Q: What are the two sequences?

A: The target is a bacterial allophanate hydrolase C-terminal domain-containing protein, possibly just one domain of it: MDNLRMFVNGQAMSGGSLNTALAGARFLGPATTAPLYRFYSVRDEFPGLHPVGAGGHAVPGELYEVTYEILREHLLPGEPPELELGVIELADGSGTLSMRMRAEALRAPGVTDISEAGGWRAHLAGTGR

The starting design is a 77-residue minibinder: SRRSKWWKNLSDKELEFIAHFIMELYFGRLDLEEVKAQAPYLSEDAKDIVMDILRDYFKDMSDEEFERLMRELGVLD

Computed backbone of the complex, before any changes:
């Protein structure tokens, strides 16, 4: 049973409030998505990627190698309803698992497009958080 | 997945199957014969997840055609 590669781009990143969910995982390094996504803040609590046909951005984040136990016990239970497990493309064209923004959540209250911010860390720095 | 806590009752092998399945679908490599071959070994929870994923993949297919395909694959009834 091989471990999984996961891309994280919000509070689960190094230094983020939910990085403890990855305490048993191996950090693989920083990574960036292909320029295929808009990037959203949900109430400034967490972000989400959503694929687009045009006007997409490359979004920085981090890669981790996780076990199925970490996925089942620590990552999926913490998934907010606006997000779901899916596949994203990295800048090198490879695919990886990540939590993605559901299309139906894009119009929800408190959701703002932060694609121009340059990633979640940059966004939080701009908000004083 | 669309089901609340869909992962909770899945074995590691079923999670591995689901993870591989969604990766293959993303890259356009759907293999319906493999789904049919694996269906007898999947729990009802895992079959429901596979069906939810395939519903989205075949979003333009009518409900009648979709249910017929799911029954042929052994994912439904």
């Amino acid at each position: 049973m091989d471990n999984l590669r996961m891309f994280v781009n919000g509070q689960a990143m190094s230094g983020g409030s939910l990085n403890t969910a990855l305490a048993g995982a191996r950090f693989l390094g920083p990574a960036t998505t292909a320029p295929l996504y808009r990037f959203y803040s949900v109430r400034d609590e967490f972000p989400g990627l959503h694929p687009v046909g045009a006007g997409g951005h490359a979004v920085p984040g981090e890669l981790y190698e996780v076990t199925y136990e970490i996925l089942r016990e620590h990552l999926l239970p913490g998934e907010p309803p606006e997000l779901e497990l899916g596949v994203i493309e990295l800048a090198d064209g490879s695919g990886t698992l990540s939590m993605r923004m559901r299309a139906e959540a894009l119009r929800a209250p408190g959701v703002t497009d932060i694609s121009e911010a340059g990633g979640w860390r940059a966004h939080l720095a701009g908000t004083g958080r | 997945s669309r089901r609340s806590k869909w992962w909770k009752n899945l074995s590691d092998k079923e999670l591995e199957f689901i993870a591989h399945f969604i990766m293959e679908l993303y890259f356009g490599r759907l293999d319906l014969e493999e789904v049919k071959a694996q269906a007898p070994y999947l729990s009802e929870d895992a079959k429901d997840i596979v069906m939810d994923i395939l519903r989205d993949y075949f979003k333009d297919m009518s409900d009648e055609e979709f249910e017929r395909l799911m029954r042929e694959l052994g994912v439904l009834d």

None of these binders has been made or assayed, so every structure and outcome is computed.

Q: Where does the binder sit?

A: The site spans a helical part of the target, including Tyr68, Arg72, Leu76 and Pro77, the nearby Met1, and a strand surface including Leu85, Val87, Glu89 and Gly95 to Leu97. The binder's N-terminal loop lays Trp6 and Trp7 around target Leu76. Its first helix begins by Met1, Tyr68 and Arg72, then crosses the strands with binder Ile22, Met23, Tyr26 and Phe27. Each step mutates the incumbent, the best design so far, and is compared with it.

Q: What does Lys8Arg do in the binder's N-terminal loop?

A: Computed binding goes down sharply. Lys8 only grazes target Arg72, while Arg8 has no stable contact and the binder takes a different pose. The charge is unchanged, so the bulkier guanidinium group may be responsible, but so faint a contact explains little.

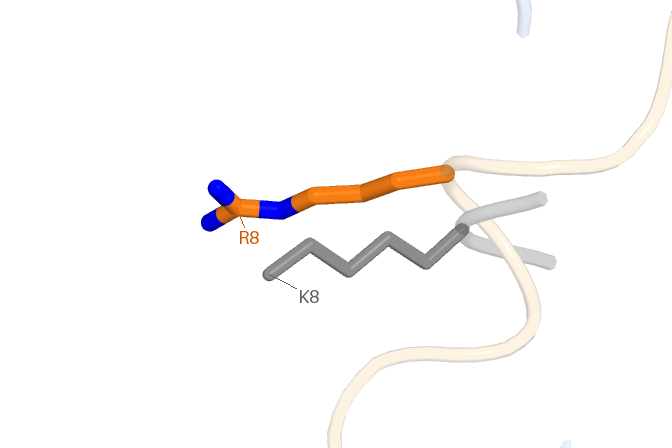
Lys8Arg, with the old binder laid onto the new pose, the old side chain gray and the new one orange; target residues, blue in close-ups, are too distant to appear. Each close-up shows one of several predicted models, with close polar atoms joined by dashes; the description keeps to bonds found in a majority of the models.

Q: And Phe27Glu, in the first helix?

A: The predicted effect is strongly negative. Phe27 rests on target Gly95, whereas Glu27 finds no lasting partner, and binder Trp7 loses its packing on target Arg72. Glycine leaves the strand's backbone exposed, which probably suits a flat ring better than a carboxylate that prefers water.

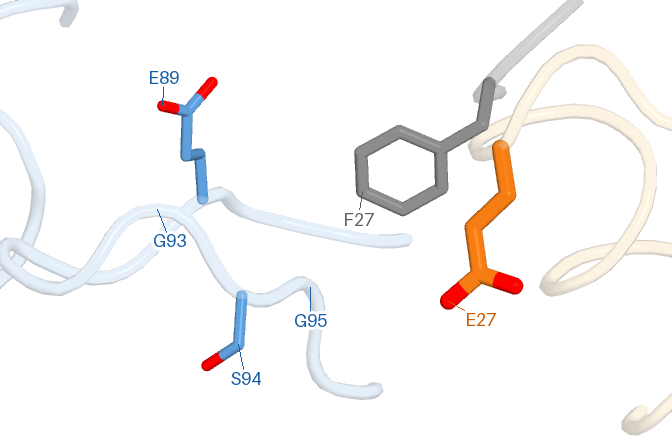
Phe27Glu with target Glu89, Gly93, Ser94 and Gly95.

Q: How does Leu10Val fare in the loop?

A: Computed binding goes down a long way. Either residue hydrogen-bonds to target Arg72 through its backbone, but with valine, binder Trp6 comes off target Leu76 and Trp7 stops packing on Arg72. Valine branches close to the backbone and may reshape the loop, which new backbone bonds to Arg72 evidently do not make up for.

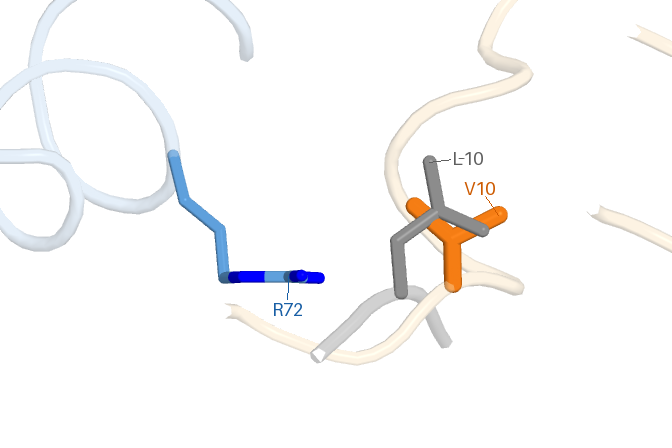
Leu10Val with target Arg72.

Q: What about Lys5Glu, in the same loop?

A: The predicted effect is positive, and this variant becomes the incumbent. Neither side chain holds a steady contact with the target, so contacts do not explain the gain. Reversing one charge in a stretch rich in lysine and arginine might ease repulsion within the binder.

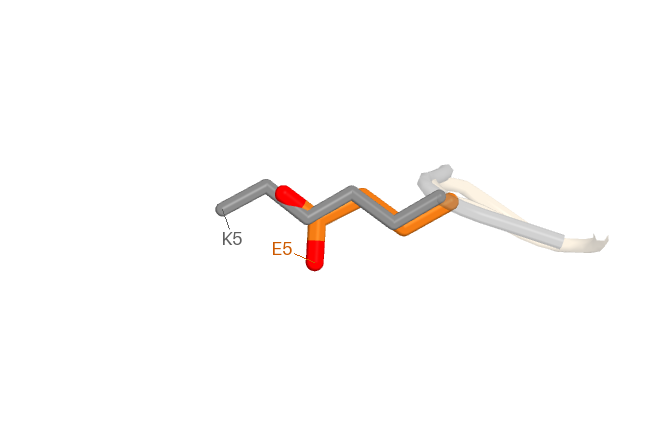
Lys5Glu, with no target residue near enough to draw.

Q: What does Leu10Val do with Glu5 in place?

A: Computed binding goes down, though less steeply than before. The backbone bond to target Arg72 survives again, and the binder's tip gains hydrogen bonds to target Glu84, Arg102 and Glu104. However, binder Asp12 and Lys13 lose their packing on target Met1, and Asp12 on Tyr68. Both results suggest that Leu10 helps position its neighbors.

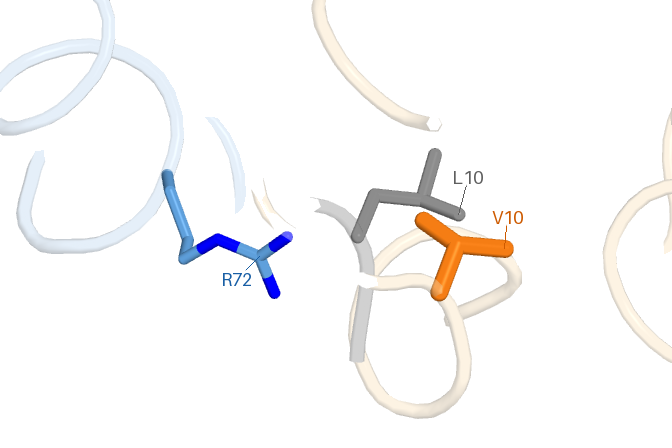
Leu10Val in the Glu5 design, with target Arg72.

Q: What follows from Lys13Glu, early in the first helix?

A: Computed binding is essentially unchanged, so the incumbent stays. Lys13 leans on target Met1, and Glu13 has no persistent contact. That bit of packing appears dispensable.

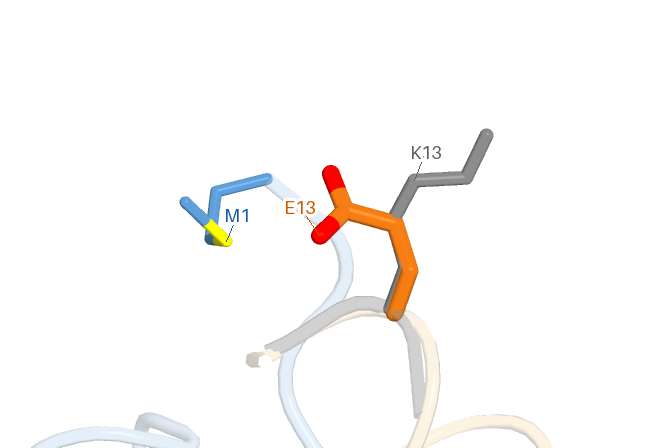
Lys13Glu with target Met1.

Q: And Asp12Lys, next door?

A: Here the predicted effect is negative and large. Asp12 forms a salt bridge with target Arg72 and packs against Met1 and Tyr68. Lys12 keeps only the Tyr68 contact, and binder Lys13 and Glu16 also leave Met1. The likely cost is replacing the arginine's acidic partner with a like charge.

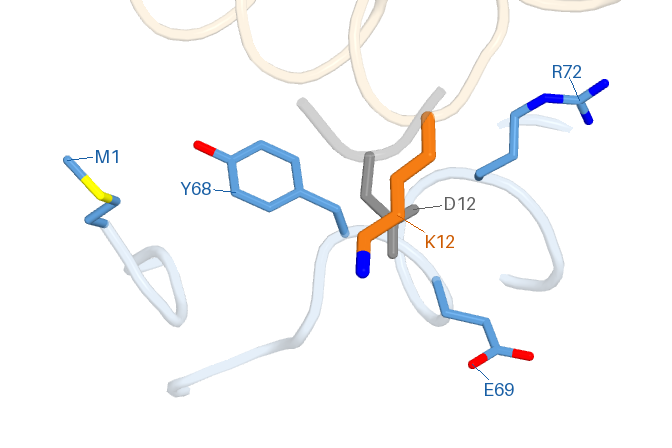
Asp12Lys with target Met1, Tyr68, Glu69 and Arg72.

Q: How does Glu16Val turn out, one helical turn along?

A: It sends computed binding down steeply. Valine still touches target Met1 and Tyr68, as glutamate does, but binder Leu15 loses Tyr68, and Ile22 loses target Leu85 and Val87. A beta-branched residue is a poor helix former and may disturb how the whole helix lies.

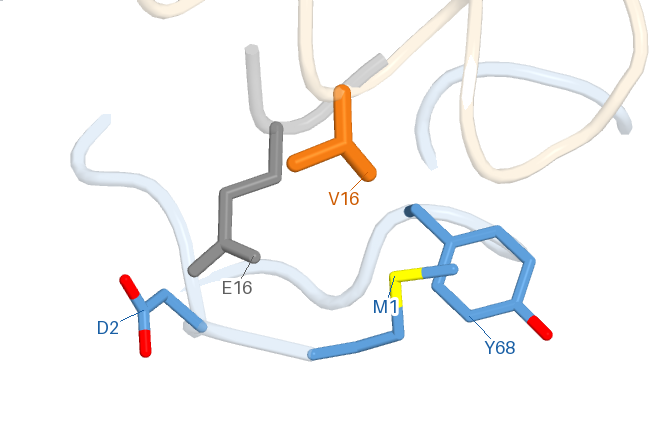
Glu16Val with target Met1, Asp2 and Tyr68.

Q: What happens with Asp12Thr?

A: The predicted effect is heavily negative. Thr12 hydrogen-bonds to target Glu69, giving up the Arg72 salt bridge and the packing on Met1 and Tyr68. The pose shifts, and binder Trp6 loses target Leu76. Since neutral threonine and positive lysine both fare badly, the missing carboxylate is the simplest explanation.

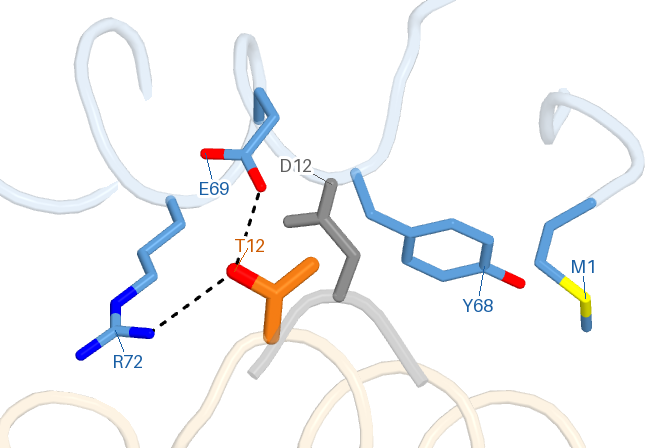
Asp12Thr with target Met1, Tyr68, Glu69 and Arg72.

Q: What about Tyr26Leu, where the helix lies over the strands?

A: Computed binding goes far down. Tyr26 packs on target Val87 and Glu89 and hydrogen-bonds to Glu89. The leucine variant cannot be placed with confidence, so its contacts are unknown. Leucine lacks both the ring and the hydroxyl, and either loss could matter.

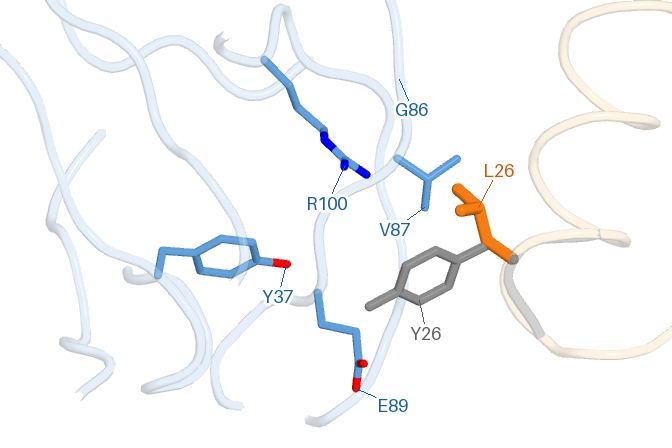
Tyr26Leu, with the variant laid onto the earlier design's pose, beside target Tyr37, Gly86, Val87, Glu89 and Arg100.

Q: Back in the loop, what does Leu10Asp do?

A: Its predicted effect is negative. The backbone bond from Leu10 to target Arg72 disappears, Asp10 makes no steady contact, and the binder sits in another pose. An acid near that arginine is evidently not enough. As with valine, the loop may miss the shape and nonpolar bulk of leucine.

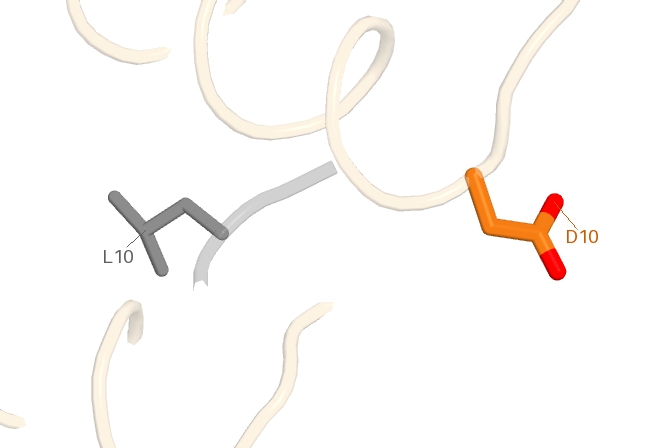
Leu10Asp, with the old binder laid onto the new pose and no target residue near enough to draw.

Q: And Ser1Glu, at the binder's tip?

A: Computed binding stays about level, and the mutation is not kept. Ser1 just brushes target Arg102, and Glu1 settles on no partner. A chain end is often mobile, which could explain the indifference.

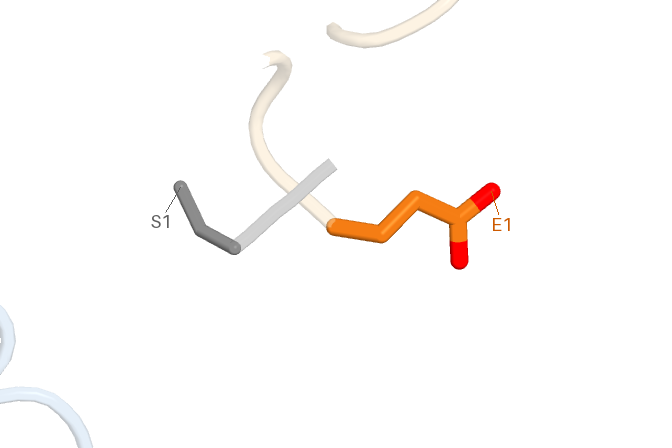
Ser1Glu, with the old binder laid onto the new pose and no target residue within drawing range.

Q: How does Glu16Asp compare?

A: The predicted effect is neutral, so Glu16 remains. The shorter acid preserves the packing on target Met1 and Tyr68 and adds a hydrogen bond to Tyr68, without a clear benefit. Aspartate is no strong helix former either, so valine's trouble may lie more in its branching or nonpolar character.

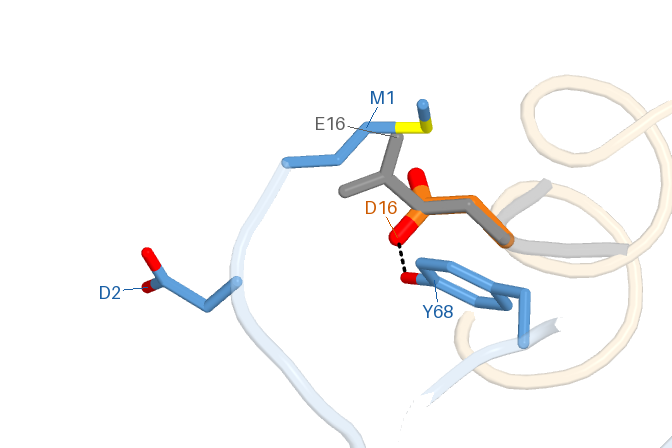
Glu16Asp with target Met1, Asp2 and Tyr68.

Q: What does Ser11Asn change, just before the helix?

A: Computed binding hardly moves, and the incumbent stands. Both small polar residues only skim target Arg72. Binder Leu15 picks up target Leu71 while Ile22 lets go of Val87, changes that may offset each other.

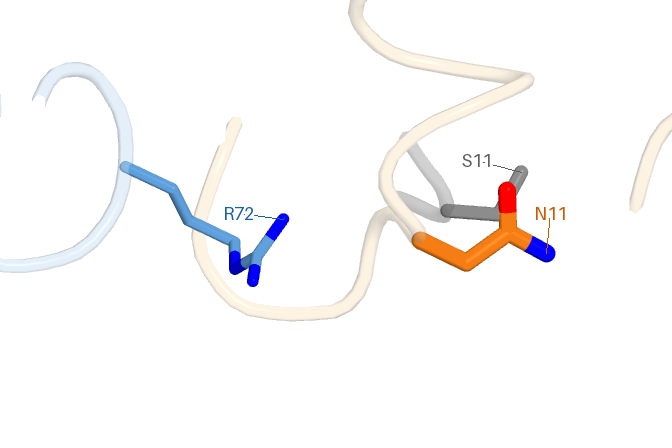
Ser11Asn with target Arg72.

Q: What about Ile22Leu, facing the strands?

A: Computed binding goes up, and Leu22 joins Glu5 in the incumbent. In the previous incumbent, Ile22 touches target Leu85, Gly86, Val87 and Leu97, whereas Leu22 rests on Leu85 alone. Binder Met23 also loses Leu97, while Arg2 gains packing on target Glu84. More extensive contact at this position is therefore not the reason. Leucine may simply suit the helix better while keeping a nonpolar group against Leu85.

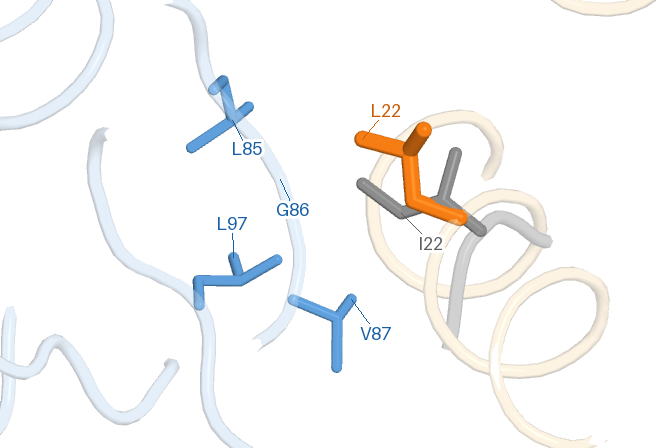
Ile22Leu with target Leu85, Gly86, Val87 and Leu97.

Q: And Glu16Gln?

A: There is no real change in computed binding, so the mutation is set aside. Glutamine packs on target Met1 and Tyr68 just as glutamate does. The charge seems unnecessary here, since glutamate, aspartate and glutamine all serve, and all are polar and free of valine's beta branch.

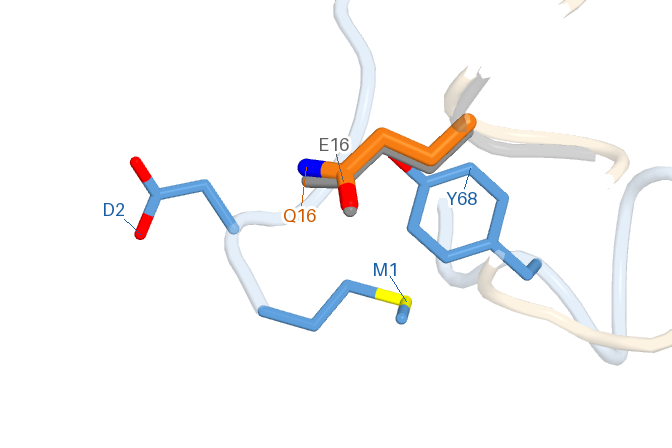
Glu16Gln with target Met1, Asp2 and Tyr68.

Q: What does Trp6Tyr do in the loop?

A: The predicted effect is negative. Trp6 lies across target Leu76 and Leu85, but Tyr6 holds on to neither. Binder Trp7 gains Leu85 and loses Pro77, while Asp12 and Lys13 come away from target Met1. The broad indole probably spans the two leucines in a way that a smaller ring cannot.

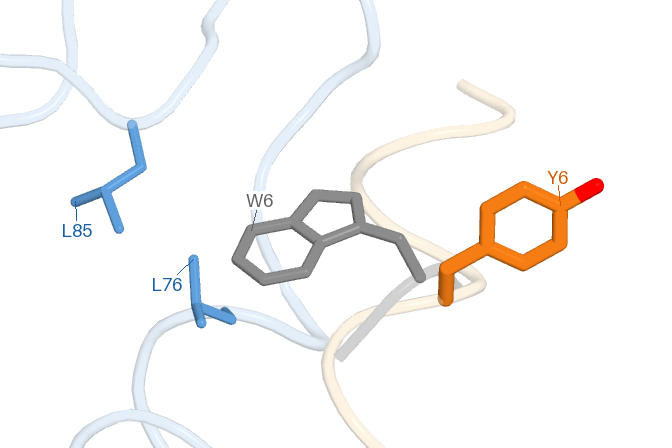
Trp6Tyr with target Leu76 and Leu85.

Q: Which design is best overall?

A: It is Lys5Glu/Ile22Leu, with computed binding far above the start and a confidently predicted interface: SRRSEWWKNLSDKELEFIAHFLMELYFGRLDLEEVKAQAPYLSEDAKDIVMDILRDYFKDMSDEEFERLMRELGVLD

Most starting contacts persist. In addition, binder Arg2 forms a salt bridge with target Glu84 and a hydrogen bond to the backbone of Leu85.

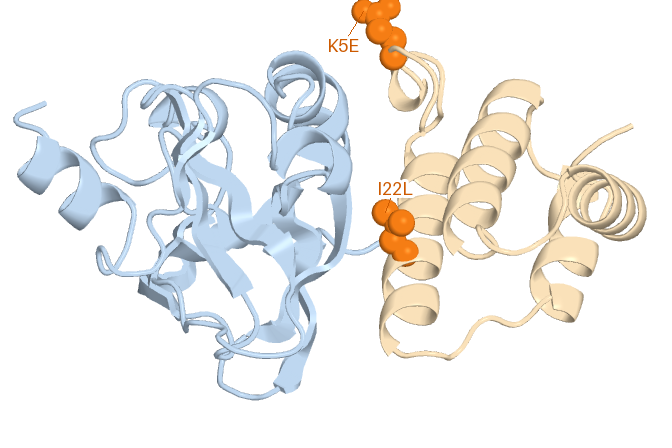
The final complex, with the target pale blue, the binder pale orange and the side chains that differ from the start as orange spheres.

Q: So what does this target want from a binder?

A: The predictions favor an acid and several large side chains, held in place by the loop and first helix. Binder Asp12 supplies the carboxylate for target Arg72. Trp6 covers target Leu76 and Leu85, and Leu10 seems to shape the loop while its backbone bonds to Arg72. Over the strands, they favor leucine at binder position 22 against Leu85, tyrosine at 26 against Val87 and Glu89, and phenylalanine at 27 on Gly95. Binder Arg2, Trp7, Leu15 and Met23 also contribute contacts, but no mutation tests them.

Binder position 16 accepts glutamate, aspartate or glutamine beside target Met1 and Tyr68, and positions 1, 11 and 13 tolerate the polar swaps tried. Glutamate is preferred to lysine at 5, and lysine to arginine at 8, for reasons the contacts leave open.

The predictions argue against removing the acid at 12, shrinking or replacing the rings at 6, 26 and 27, putting valine at 10 or 16, and putting aspartate at 10. They also caution against judging a mutation by its own contacts, since valine at 10 and 16 keeps those while contacts elsewhere along the binder are lost.